User: A binder for the bacteriocin immunity protein of Oenococcus oeni faces a largely helical surface where greasy side chains lie among charged ones. How can it cover the first kind while accommodating the second?

The target is: MKSSDKKQNLQRKLESIRPNKAGEKQILNLAVSRLKKGARDQVVLKDLKQQLRKLALEKKLSKETLDLFTEMERPNFSKDLATSSTTWF

The starting minibinder is: SMKEVTVRVEGIKIDIAFDLEHKGALITIRVRNPKTGEYKVLVLLYAFEIRGGRVYFVKLLLEPGSVEEKTIKLALKKAGEVIEKRYEAEQ

Here is the predicted structure of the unmutated complex.
């Protein structure tokens, strides 16, 4: 990834989610932190989805965060973010 | 612990994540339109109960998307079978 003008769209997407529950905050903050440290987007996304699945099965996931999970499961997720000038792989 | 199983049937991919302790199931249905190549995705979060070795989906925790009702019914049938099989194996 190049300079600040090509900042990761995944990072911005995740930063826009403001859940109230501590478990959701922890999972999202970890994902954002890993992106800021240069972890690969696909690795962060895979791990994030796994953590959200576990939380959902424990019935601790809010509707807003489950909607995010659903969006990330769509095959067009990376393409839709890329129309904002960044490609996800 | 969470268990995950994928079922593919008639151009439909059904990902079933479930937990026998918490009795939750997260069912992701992916349907590809063969003419356009576009995917529709539905994520269902259900609570379930087990009675006499049978799984009953008792409460939908997320509203359905744009996937057809018959596809939802097929996905629930397959998810129930998967969960029942795992439950039986752990008895």
């Amino acid at each position: 990834m190049k300079s600040s003008d090509k900042k990761q769209n995944l990072q911005r997407k995740l930063e826009s989610i403001r859940p109230n529950k501590a478990g959701e905050k922890q999972i999202l903050n970890l994902a954002v932190s890993r992106l800021k440290k240069g972890a690969r987007d696909q690795v962060v996304l895979k791990d994030l989805k796994q953590q959200l699945r576990k939380l959902a099965l424990e019935k601790k996931l809010s509707k807003e965060t489950l909607d995010l999970f659903t969006e990330m499961e769509r095959p067009n997720f990376s393409k839709d973010l890329a129309t904002s000038s960044t490609t996800w792989f | 612990s969470m268990k995950e199983v994928t079922v593919r049937v008639e151009g439909i991919k059904i990902d079933i994540a479930f937990d026998l302790e918490h009795k939750g199931a997260l069912i992701t249905i992916r349907v590809r339109n063969p003419k356009t190549g576009e995917y529709k995705v539905l994520v269902l979060l259900y609570a379930f109960e087990i009675r006499g070795g049978r799984v009953y989906f008792v409460k939908l925790l997320l509203e359905p998307g744009s996937v057809e009702e018959k596809t939802i019914k097929l996905a629930l049938k397959k998810a129930g079978e998967v969960i029942e099989k795992r439950y039986e194996a752990e008895q």

Advisor: It starts by laying a sheet against the helices. Binder L26, V43 and L45 cover target F69 and A56, while binder E4 and R30 make hydrogen bonds. All structures and binding effects discussed here come from computation rather than experiment. Each variant is built on and compared with the best design so far, the reference.

User: What do E4D and L26F do in the binder's first and third strands?

Advisor: Predicted affinity is far lower. In the reference, E4 hydrogen-bonds to target Q50, and L26 rests against target R53 and F69. The variant cannot be placed reliably. Aspartate may be too short or phenylalanine too bulky, but the two effects are inseparable here.

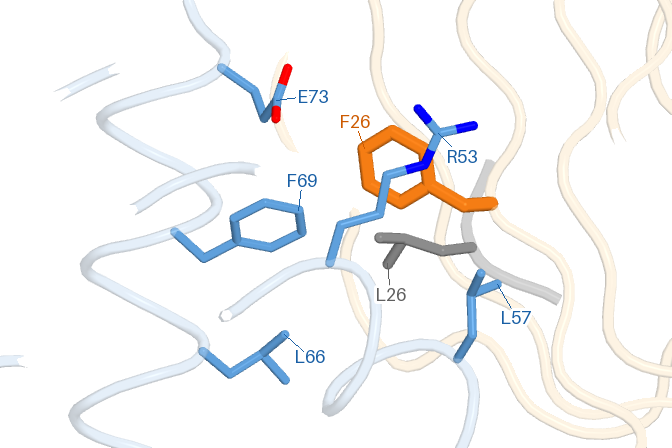
L26F beside target R53 and F69, with the old side chain gray, the new one orange and target residues blue. Throughout, dashed lines are the polar contacts of just the one model drawn; the text follows the consensus of the predictions, so the two can differ.

User: What about G11N in a loop, with Y39V in the fourth strand?

Advisor: This pair is expected to help greatly and becomes the reference. Valine keeps the tyrosine's contact with target P75, N11 now grazes target W88, and binder K13 settles against that tryptophan. A compact side chain may fit the proline better, though either replacement could be responsible.

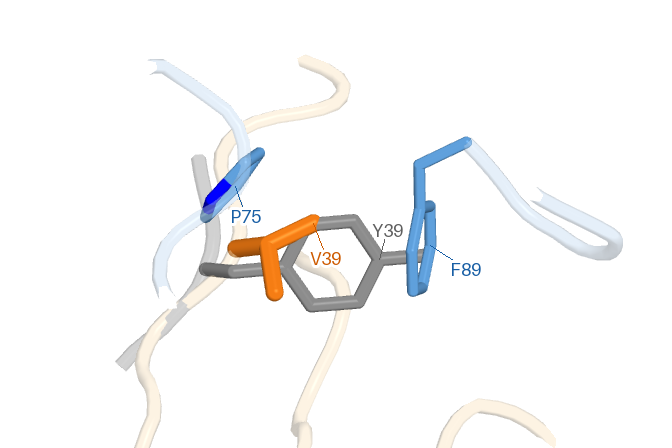
Y39V with target P75 and F89.

User: And K13N with F18S, both in the second strand?

Advisor: By the model, this variant is much less likely to bind. K13 lies against target W88 in the reference, and F18 only brushes target L57. No dependable arrangement emerges afterward; losing the phenylalanine might weaken the binder's own fold.

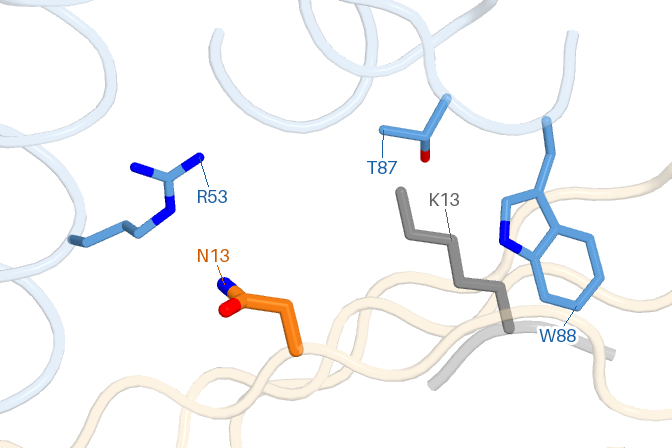
K13N, laid onto the reference pose, near target T87 and W88.

User: How does A25I in the third strand fare with V39F?

Advisor: The combination is predicted to be deleterious. Position 25 still skims target L57 and F39 still meets target P75, but binder K13 leaves target W88, and new packing elsewhere does not compensate. This fits a preference for something smaller than an aromatic ring at 39, without isolating it.

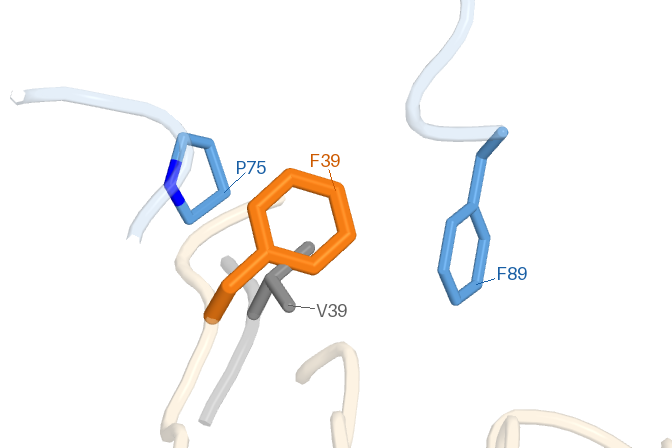
V39F next to target P75 and F89.

User: Suppose L26A is paired with L45F on the neighboring strand?

Advisor: That is predicted to destabilize the complex severely. The reference's leucines cover target R53, F69 and A56, whereas the variant has no trustworthy placement. Alanine could leave a hollow, and phenylalanine could crowd target A56.

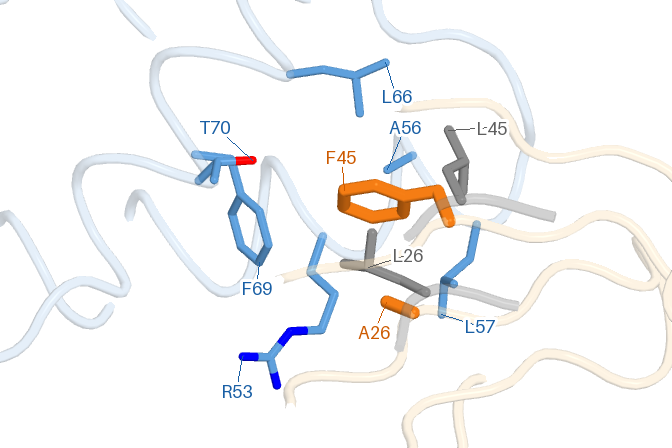
L26A and L45F amid target R53, A56 and F69.

User: What follows from A17L in the second strand and L62I in the fifth?

Advisor: Predicted affinity is lower. L17 presses more fully on target R53 and L57 than alanine does, but binder M2 loses that arginine. I62 keeps target L66 and gives up target K63. The added bulk may simply displace useful packing.

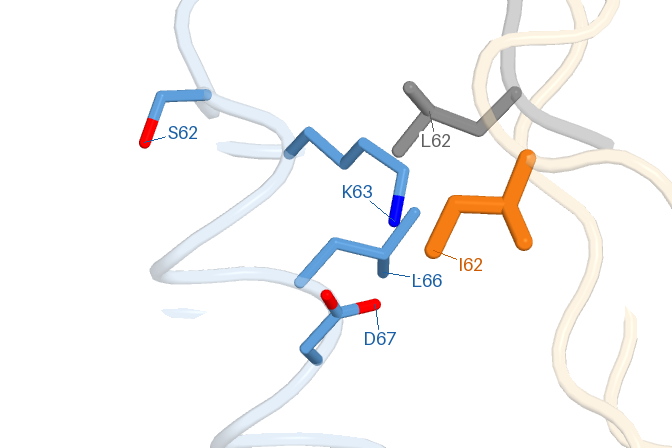
L62I near target K63 and L66.

User: What happens with K13R and F18A?

Advisor: Together they are expected to hurt. Arginine trades the lysine's contact with target W88 for packing against target F89 and a hydrogen bond to the target T87 backbone. Position 18 stays peripheral, yet binder M2 loses target R53 and L57, so F18 may support the interface indirectly.

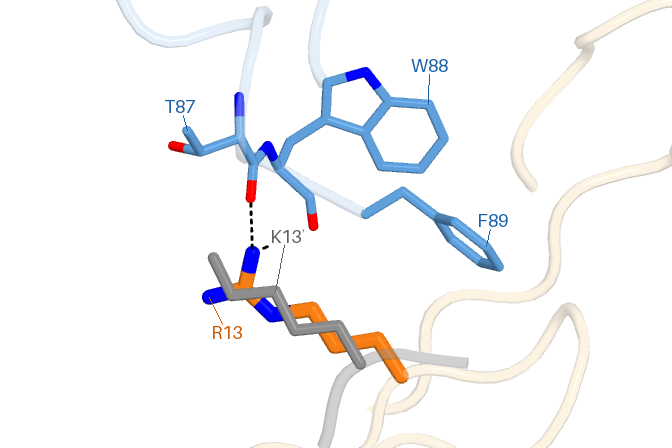
K13R with target T87, W88 and F89.

User: And I12R alone, in the second strand?

Advisor: It is predicted to be neutral, so the reference stays. Isoleucine only brushes target W88, and arginine finds no lasting partner. Binder K13 also comes off that tryptophan, suggesting this contact is dispensable.

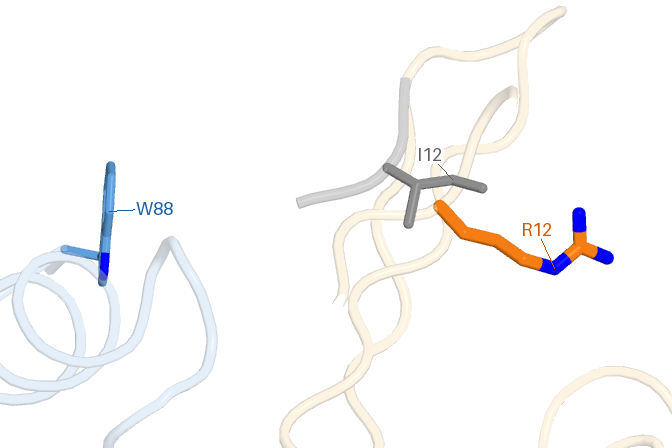
I12R and target W88.

User: What about R8P in the first strand, with K13G?

Advisor: The model makes this variant less likely to bind. Both positions lose target W88, which R8 only grazes to begin with. Since that contact seems dispensable, the cost may lie in the sheet: proline lacks a backbone hydrogen-bond donor, and glycine adds flexibility.

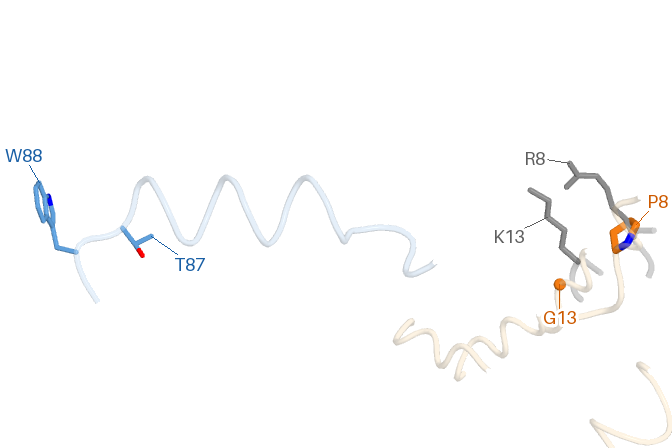
R8P and K13G beside target T87 and W88.

User: How do I12N and A25L compare with the reference?

Advisor: Predicted affinity is about the same, and neither is kept. N12 loses a faint contact with target W88, while L25, like alanine, hardly reaches target L57. Both positions appear tolerant of these replacements.

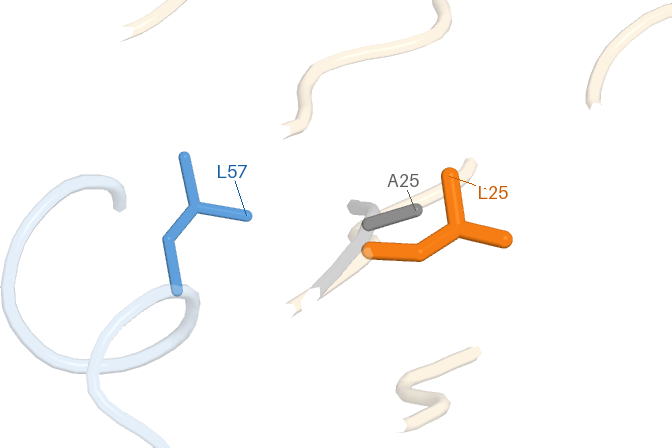
A25L near target L57.

User: What do A17R and D19E do along the second strand?

Advisor: They are predicted to be strongly deleterious. Where alanine makes only light contact, R17 puts positive charge beside target R53. E19 gives up the aspartate's packing on target L57 and approaches the negative target E58. Repulsion at either spot is a plausible cause.

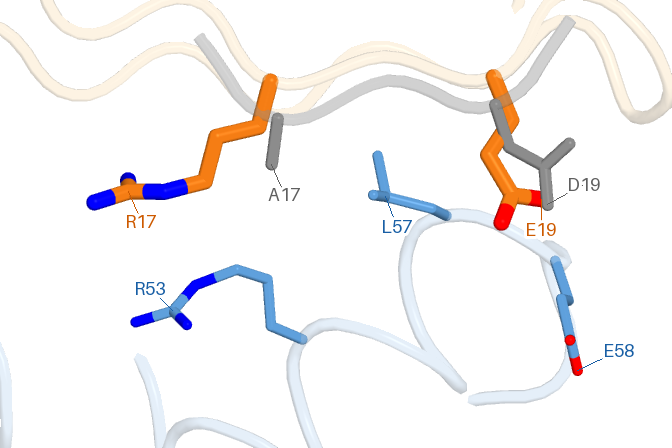
A17R and D19E facing target R53, L57 and E58.

User: And R30K in the third strand, with L61A in the fifth?

Advisor: Predicted affinity is higher, and both enter the reference. Lysine preserves the arginine's salt bridge and hydrogen bond to target E73 and also packs against it. Position 61 shifts from grazing target K59 to grazing target L66, while binder V41 gains target E73 and R74. Lysine may allow a closer fit, although L61A could contribute.

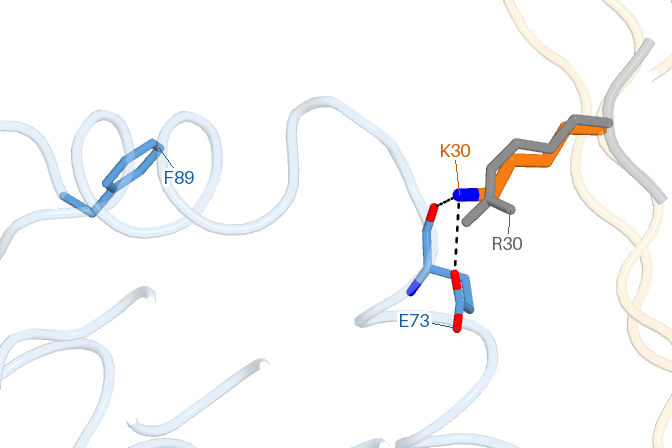
R30K with target E73 and F89.

User: What about the loop replacements M2E and H22Q?

Advisor: These are expected to hurt badly. Methionine spans target Q50, R53, K54 and L57; glutamate forms a salt bridge to that arginine but retains packing only on the leucine. Binder E4 also loses its hydrogen bond to target Q50. Q22 keeps the histidine's contacts with target E58 and K59, so lost methionine coverage is the likelier explanation.

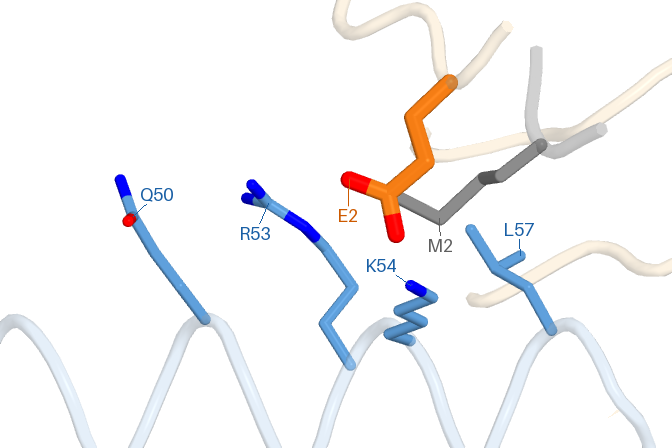
M2E among target Q50, R53, K54 and L57.

User: What does P64S do in the fifth strand?

Advisor: It is predicted to stabilize the complex and is carried forward. Proline has no steady partner, whereas serine lies against target L66 and hydrogen-bonds to target D67 and T70. Binder E63 also loses its close approach to the like-charged target D67. This lone replacement earns the credit, probably because serine supplies hydrogen-bond donors that proline lacks.

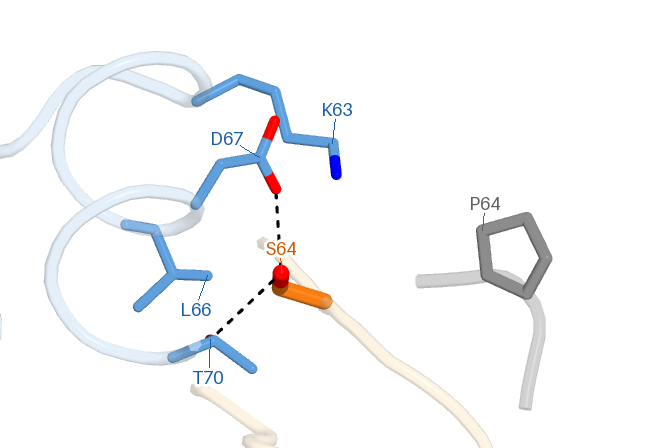
P64S near target L66, D67 and T70, with the old binder laid onto the new pose.

User: And L45M, in the fourth strand?

Advisor: Predicted affinity is essentially unchanged, so leucine stays. Both side chains cover target A56, which apparently accepts either of these similarly sized hydrophobic groups.

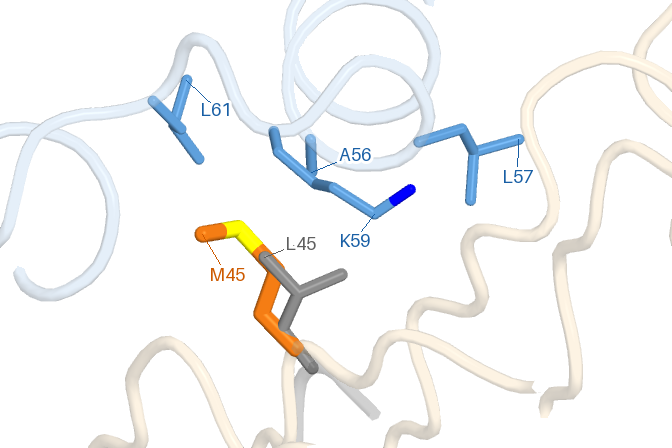
L45M beside target A56 and L57.

User: How does D19S fare with G24A in the third strand?

Advisor: The pair is predicted to be neutral and is not adopted. Serine keeps the aspartate's contact with target L57, and alanine meets that leucine more fully than glycine. The contacts do not explain why this extra packing brings no benefit.

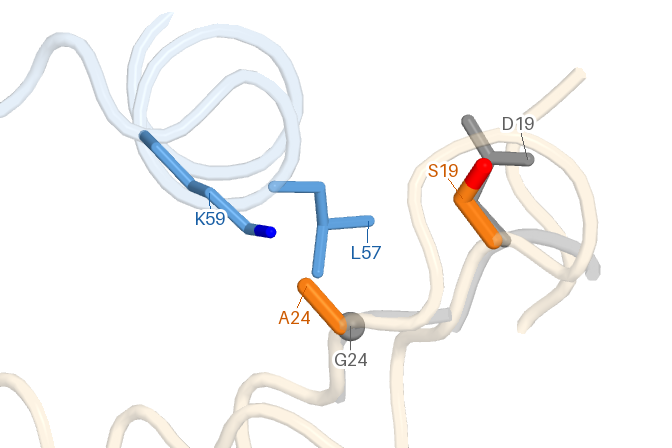
D19S and G24A near target L57 and K59.

User: Which design is best overall, and what does this target want?

Advisor: The best carries G11N, Y39V, R30K, L61A and P64S, with far higher predicted affinity than the start and a confidently modelled interface.

Its sequence is: SMKEVTVRVENIKIDIAFDLEHKGALITIKVRNPKTGEVKVLVLLYAFEIRGGRVYFVKLALESGSVEEKTIKLALKKAGEVIEKRYEAEQ

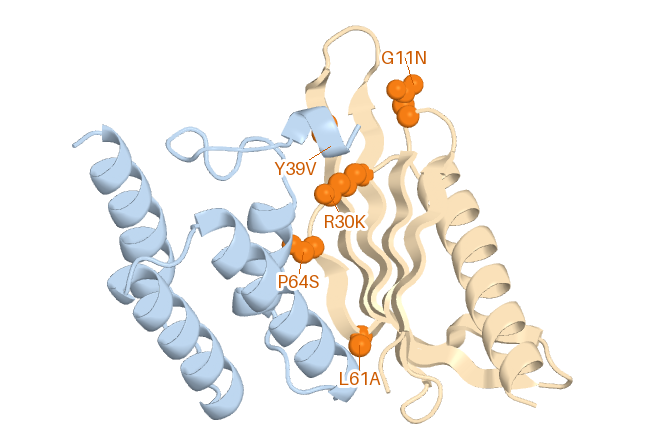
The whole final complex, target pale blue and binder pale orange, with side chains that differ from the start as orange spheres.

The predictions favor a hydrophobic center, with binder L26, V43, L62 and leucine or methionine at 45 covering target A56, L66 and F69. Binder M2 spreads across the helix bearing target R53 and L57, while compact V39 and V41 meet target P75 and R74. Around these, they favor well-placed polar groups: binder E4 for target Q50, K30 for target E73, and S64 for target D67 and T70. Only the serine's benefit is isolated.

They disfavor like charges beside target R53 and E58, trading the packing of binder M2 for a salt bridge, greatly resizing binder L26, shrinking binder F18, and putting proline at binder position 8 or glycine at 13. Each of these cautions is inferred from paired replacements.